The target is an archaeal arsenate reductase (glutaredoxin): MPRLYHNPSCSKSQQTITFLTEKNASFTEVRYLETPPSVSELLSLISRLKTPLPTLIRTGEDDFHRSGVSVNELHDPQVVANLINEFPILLQRPIYDDGEVAVIGRPPEDIFSYYSSSNE

The starting binder is a nanobody, numbered sequentially along its chain: DVQLQASGGGSVQAGGSLRLSCVASQNIDNFFTIGWYRQVPGSQRERVALIRKERTNYAGSVEGRFTISRDNAKNSIYLQMNNLKPEDSAVYYCRALRGGTYWGQGTQVTVSS

The predicted pose of the binder on its target:
């Protein structure tokens, strides 16, 4: 079952949910701020990510600056998974993950294009 | 293989103080982070205070009132909680992160008005 990692108050998350709903897509919502993903779940997601690993981290957040993790450490999957598990606000979103590929929807059209090419 | 033993909870009136302790089964420097989380019924556990290397991190709601500290010789961390408020009432958990997540037993803190 595909997963959509999102914050429901985010406009890009809302656009993505609207798109998937109009396509009658089956997916599980992961509201990661309410139910933080485990380290093992995050490592699994990272293994399917097609963009550079640092793009998964919202480095502009106060929690990143106060974490003691440097930008240079963001190439390490274990550091990134630990960081997001500790500070879920740092996860870049939305993310569509169908178990084969994880796509960051920034812009949301990256998810739309991936979904269409994979399902149509 | 990581064990955490938390203690120091109790009941106090608003404005009072408590000090929580957590003893780890290994050196504090072995963890990515170690610190305190708390949980009220019906809510998720929330971060209160963390240590990573030389840095501390506090939730905004406790900053200025709570102080986290460490004693590496005793494999221990502490949470000094001052000027306690009723909304600080929760079960407090010691948590360590090192590849996996490790939780101590909860210790109840109750602040009455």
């Amino acid at each position: 079952m595909p997963r959509l990692y999102h914050n429901p108050s985010c406009s890009k998350s809302q656009q993505t949910i609207t798109f998937l709903t109009e396509k009658n897509a089956s997916f599980t919502e992961v509201r990661y701020l309410e139910t933080p993903p485990s380290v093992s779940e995050l490592l699994s997601l990272i293994s399917r990510l097609k963009t550079p690993l640092p793009t998964l981290i919202r480095t502009g957040e106060d929690d990143f600056h106060r974490s003691g993790v440097s930008v240079n450490e963001l190439h390490d999957p274990q550091v990134v998974a630990n960081l997001i598990n500790e500070f879920p606000i740092l996860l870049q979103r939305p993310i569509y993950d169908d178990g084969e590929v994880a796509v960051i929807g920034r812009p949301p059209e990256d998810i739309f294009s991936y979904y269409s090419s994979s399902n149509e | 293989d990581v064990q955490l033993q938390a203690s120091g909870g109790g009941s106090v009136q608003a404005g009072g103080s408590l000090r929580l302790s957590c003893v780890a089964s290994q050196n504090i420097d072995n963890f990515f982070t170690i610190g305190w989380y708390r949980q009220v019924p019906g809510s998720q556990r929330e971060r209160v205070a963390l240590i990573r290397k030389e840095r501390t991190n506090y939730a905004g709601s406790v900053e200025g009132r709570f102080t986290i500290s460490r004693d590496n010789a005793k494999n221990s961390i502490y949470l000094q909680m001052n000027n306690l408020k009723p909304e600080d009432s929760a079960v407090y958990y010691c948590r360590a992160l090192r590849g996996g997540t490790y939780w101590g037993q909860g210790t109840q803190v109750t602040v009455s008005s």

Every structure and outcome here reflects how a predictive model sees the interface, and none is a laboratory measurement.

The first mutant carries F32->Y in the binder's CDR1, where the phenylalanine rests against target V69, V79 and N82. Computed binding goes down sharply, and the model cannot place the binder with confidence. Tyrosine adds only a hydroxyl, which suggests that this partly hydrophobic site lacks room or a partner for it. The starting design remains the template for further edits.

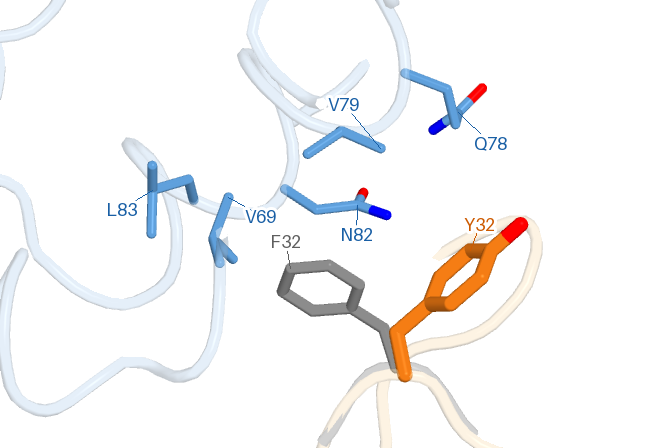
F32->Y overlaid on the template's pose near target V69, Q78, V79, N82 and L83, with the old side chain gray, the new one orange and target residues blue. Dashes in these pictures mark polar contacts in a single prediction; some don't hold up in repeat predictions, and the text doesn't count them.

Next door, binder T33 lies against target E86 and hydrogen-bonds to it. The T33->R mutant is far less likely to bind, by the model, and has no reliable pose. Arginine complements glutamate in charge, but is probably too long for the space threonine occupies.

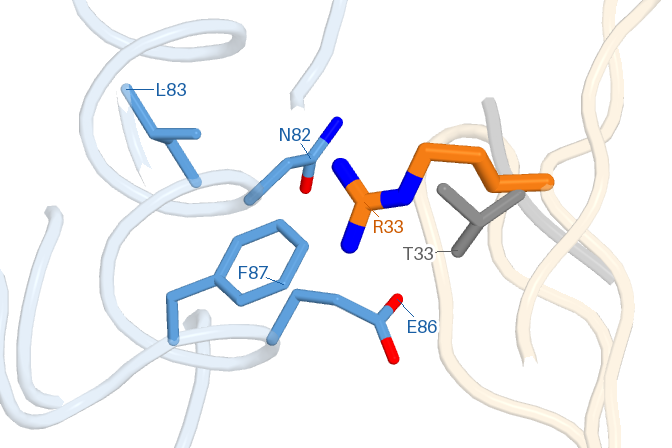
T33->R overlaid on the template's pose near target N82, L83, E86 and F87.

In CDR2, N57->Y replaces an asparagine that touches target F87. The edit is computed to be favorable and enters the template. Tyrosine meets both F87 and R66, plausibly because its ring offers more nonpolar surface. Binder R47 gains a hydrogen bond to the backbone of target E86, and the binder's Y58 backbone gains one to R66. Meanwhile, binder F32 and Q44 lose their packing against target V69 and E34, respectively, and binder R52 loses its bond to the target's G68 backbone.

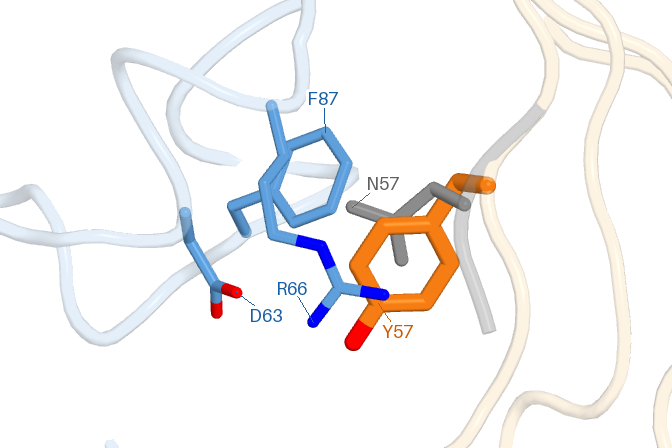
N57->Y with target D63, R66 and F87.

Binder G99, in CDR3, only grazes target V39, Q78 and N82. With G99->N, computed binding goes up, and this mutant becomes the template. The asparagine itself merely brushes V39 and Q78, but the binder's R98 backbone now hydrogen-bonds to target N82. Binder F32 also regains target V69, while binder L50 leaves target F87. The benefit may be indirect, with the loop settling into a more useful shape.

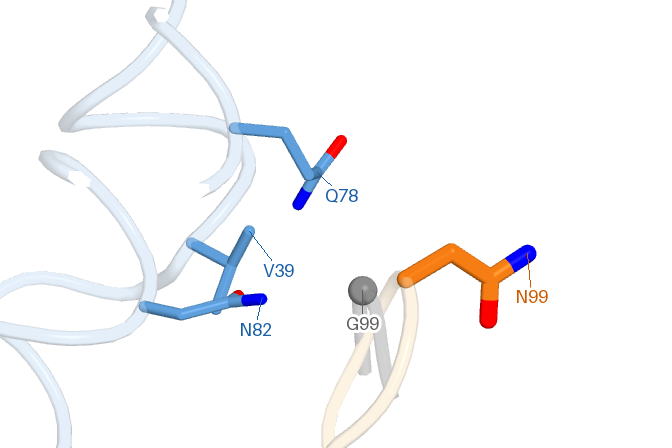
G99->N with target V39, Q78 and N82.

The edit G100->S alters the neighboring glycine, which makes only glancing contact with target V39. Computed binding is essentially unchanged. Serine comes no closer to a real contact, so its hydroxyl apparently finds little to do, and the template keeps glycine.

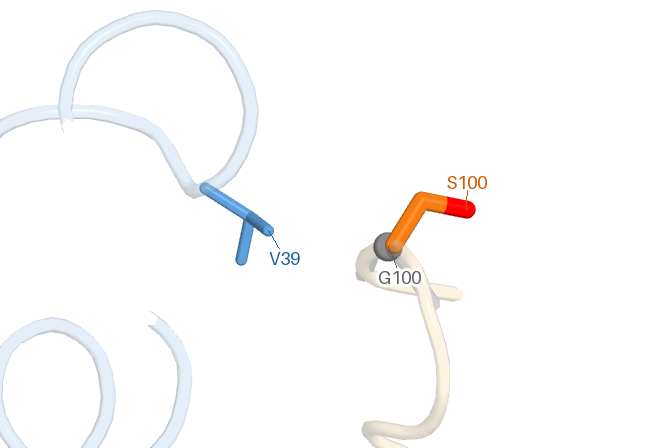
G100->S with target V39.

Y57->I exchanges the binder's ring against target R66 and F87 for a branched aliphatic side chain. The mutant is more likely to bind, by the model, and takes over as the template. Isoleucine touches the same partners, so the contacts alone do not explain the gain. Its compact shape may fit better against the phenyl ring and the hydrocarbon stem of the arginine.

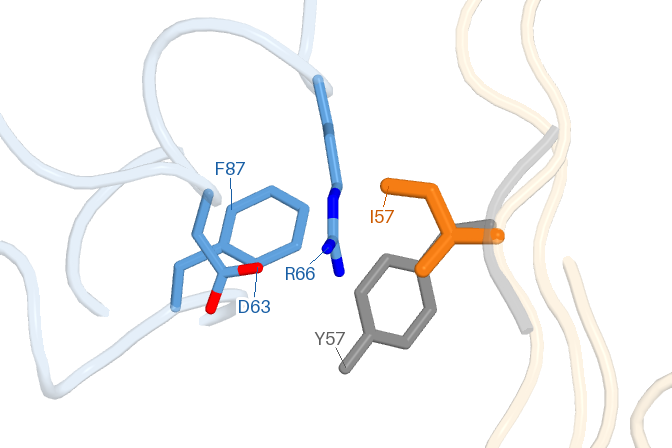
Y57->I with target D63, R66 and F87.

Back at the fringe of target V39, the binder receives G100->T. The edit is computed to be neutral and is not carried forward. Threonine still only skims V39, and a new hydrogen bond from the binder's N99 backbone to target Q78 brings no evident advantage.

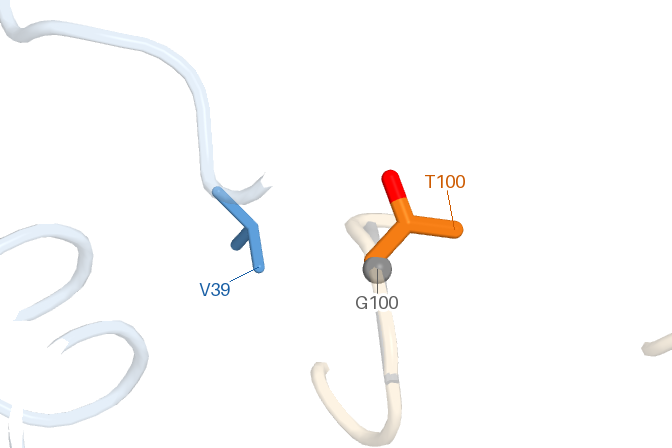
G100->T with target V39.

In the current template, CDR2 residue R52 leans on target S67 and hydrogen-bonds to its backbone. R52->F is computed to be strongly unfavorable, leaving no trustworthy pose. Phenylalanine has no side-chain donor and no positive charge, and its rigid ring probably cannot follow the arginine's path.

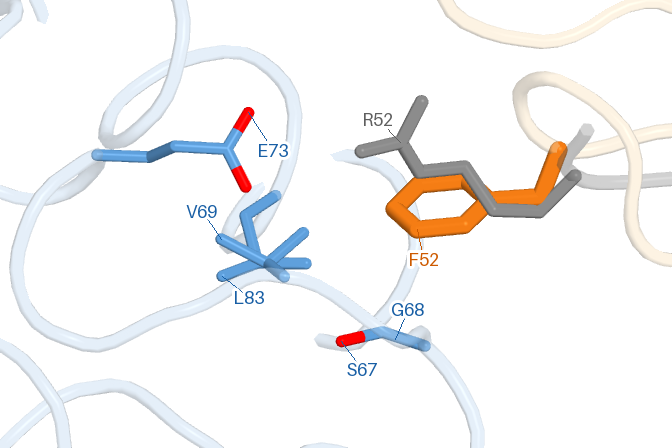
R52->F with target S67, G68, V69, E73 and L83.

F32->G strips away the binder side chain that now nestles against target V69, N82 and L83. Computed binding goes down steeply, and the binder's placement becomes uncertain. Removing the ring presumably leaves a gap over this patch and may also loosen CDR1.

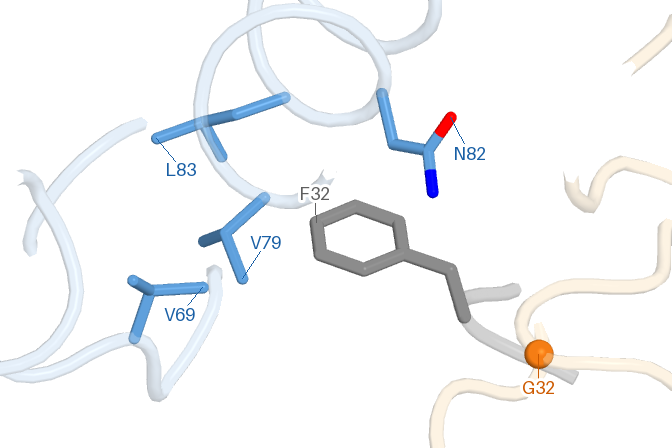
F32->G with target V69, V79, N82 and L83.

Binder R98 reaches target N82 through a backbone hydrogen bond. After R98->L, the mutant is about as likely to bind as the template, by the model. The bond survives, as a main-chain interaction often can when the side chain changes. The template retains arginine.

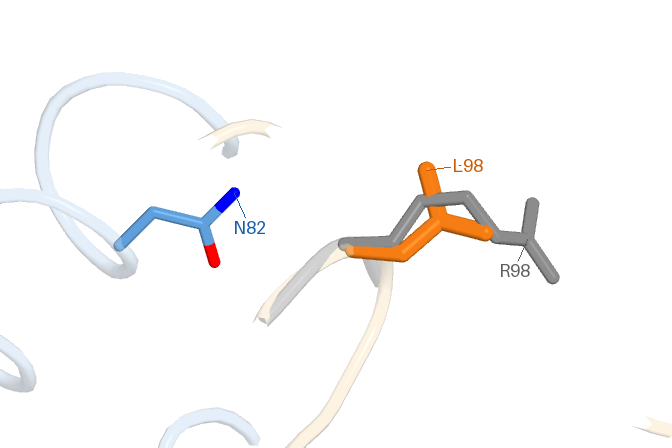
R98->L with target N82.

The edit I57->T puts a smaller, more polar residue where the binder meets target R66 and F87. Here computed binding goes down. Threonine holds no consistent contact with the target, so branching alone seems insufficient without isoleucine's reach and nonpolar bulk.

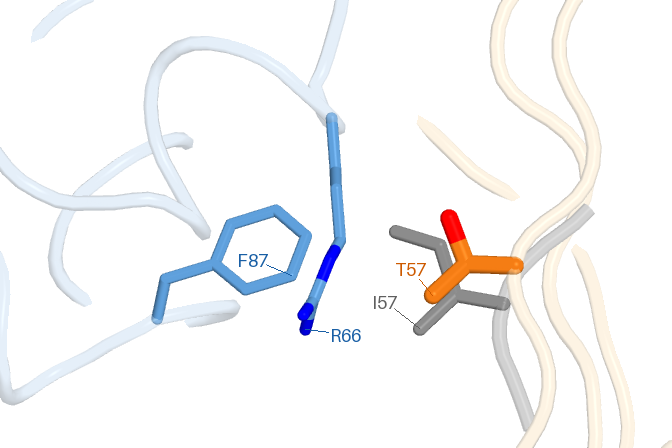
I57->T with target R66 and F87.

T33->S removes a methyl group from the binder residue that both hydrogen-bonds to target E86 and presses against it. This is computed to be unfavorable. Serine keeps the bond but loses the packing, which suggests that the methyl contributes a close fit of its own.

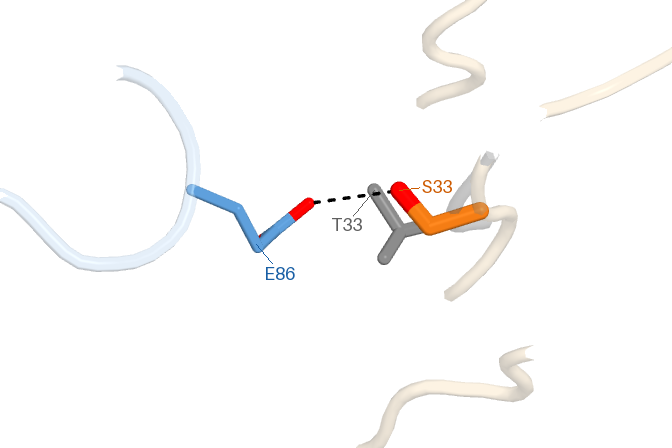
T33->S with target E86.

With I57->N, the original asparagine returns in place of the isoleucine against target R66 and F87. The mutant is much less likely to bind, by the model. Asparagine touches only F87, and binder R47 loses a salt bridge to target E86, although binder F32 and R52 pick up target V79 and V69, respectively. The result again points to a preference for nonpolar surface, but the contacts do not show why the drop exceeds threonine's.

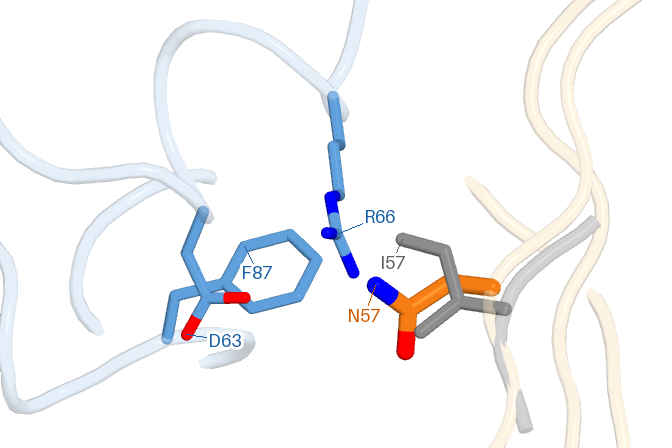
I57->N with target D63, R66 and F87.

N99->Q lengthens a binder side chain that lies just within reach of target V39 and Q78. Computed binding holds about level. Glutamine settles against Q78, but this peripheral contact seems to be worth little, and asparagine stays in the template.

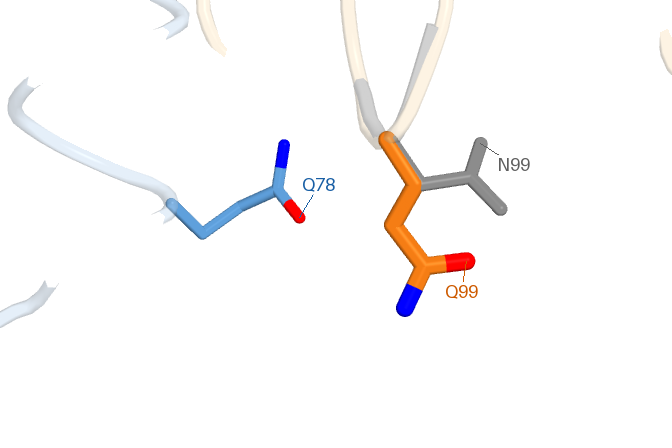
N99->Q with target Q78.

Leucine takes the place of the binder's ring against target V69, N82 and L83 in F32->L. The edit is computed to be highly unfavorable, and no dependable pose emerges. Taken with tyrosine and glycine, this implies that the site needs phenylalanine's size and flat shape as well as its hydrophobicity.

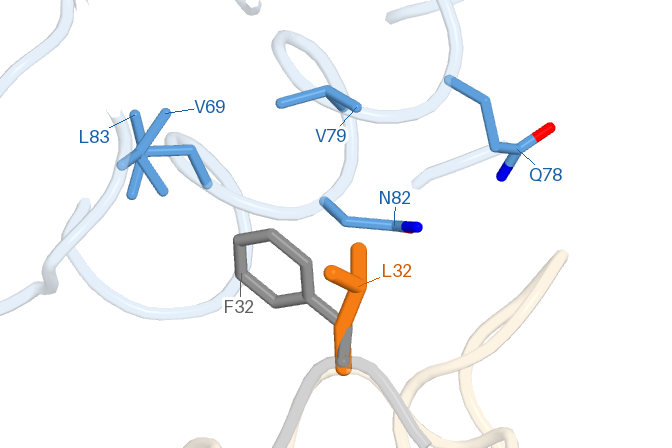
F32->L with target V69, Q78, V79, N82 and L83.

T33->N substitutes an amide for the binder threonine that is bonded to and fitted against target E86. Computed binding goes down a long way. As with serine, the hydrogen bond remains and the packing disappears. Binder F32 gains target V79 and binder K53 forms a salt bridge with target E73, but neither makes up the loss. Threonine's compact shape seems to matter alongside its ability to donate a bond.

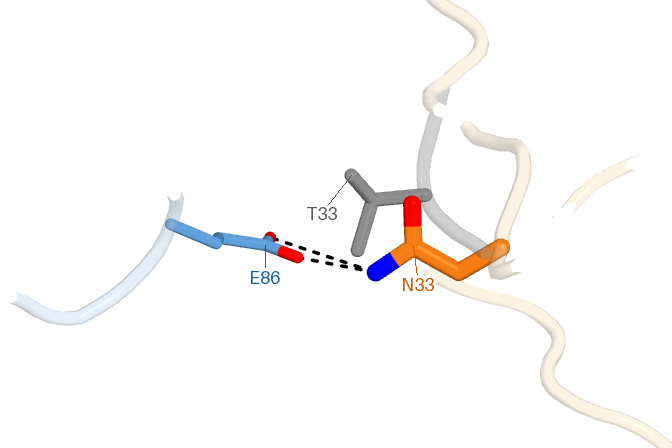
T33->N with target E86.

In CDR3, binder L97 lies against target N82. The L97->S mutant is far less likely to bind, by the model. Serine hydrogen-bonds to N82, and the F32 and K53 contacts seen in the previous mutant reappear. However, binder R47 loses its salt bridge to target E86, and binder I57 parts from target F87. Leucine's bulk may help seat the whole binder in a way that a small polar group cannot.

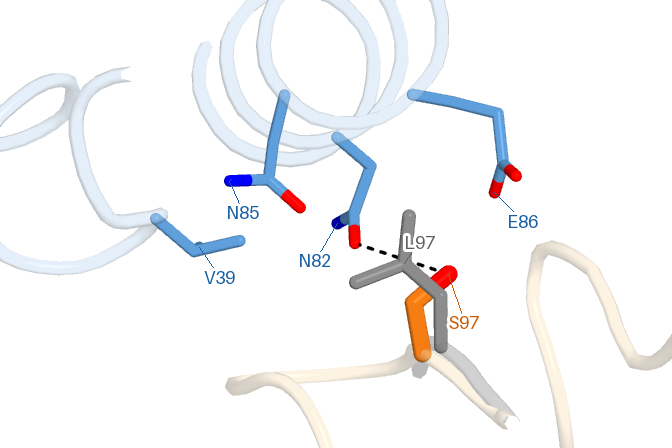
L97->S with target V39, N82, N85 and E86.

R52->H shortens the binder residue that rests on target S67 and bonds to its backbone. The edit is computed to be very unfavorable. Histidine preserves the hydrogen bond but no longer packs against S67. Since phenylalanine also fares poorly, arginine's length and flexibility, and perhaps its charge near target E73, appear to be important.

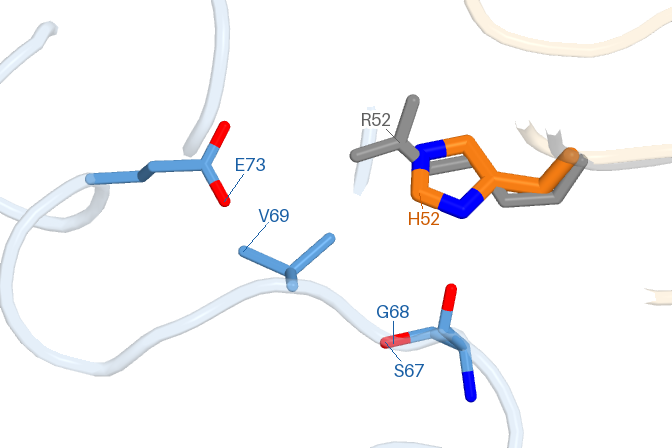
R52->H with target S67, G68, V69 and E73.

The best design overall carries N57->I, reached by way of tyrosine, and G99->N. It has a confidently predicted interface and is far more likely to bind than the starting nanobody, by the model.

Its sequence is: DVQLQASGGGSVQAGGSLRLSCVASQNIDNFFTIGWYRQVPGSQRERVALIRKERTIYAGSVEGRFTISRDNAKNSIYLQMNNLKPEDSAVYYCRALRNGTYWGQGTQVTVSS

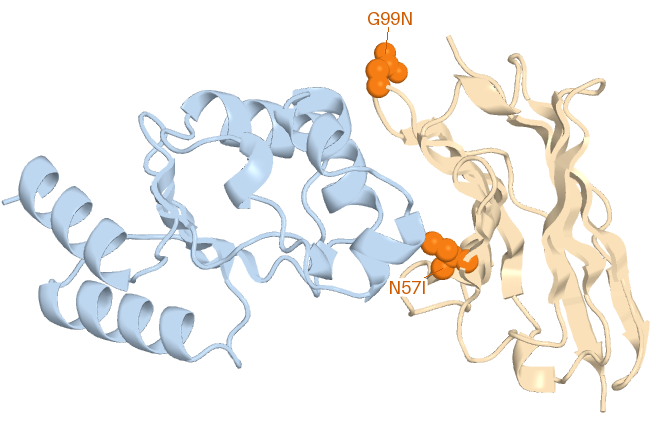
The final complex, with the target pale blue, the binder pale orange and the side chains that differ from the start as orange spheres.

On this largely helical face of the target, the predictions favor close-fitting side chains around a polar center at E86. That glutamate takes hydrogen bonds from binder T33 and Y37 and salt bridges from binder R47 and R95, although only T33 has been tested among them. Around this center, the model prefers phenylalanine at binder position 32 against target V69, N82 and L83, leucine at 97 against N82, and arginine at 52 along S67. At binder position 57, it favors nonpolar bulk against target R66 and F87, with isoleucine ahead of tyrosine. An amide side chain at 99 does better than glycine, while 98 and 100 tolerate the edits tried.

The predictions argue against changing the ring at 32, replacing threonine at 33, putting a ring at 52, or placing small polar residues at 57 or 97. In several of these mutants, a hydrogen bond is kept or gained while packing is lost, and computed binding still goes down.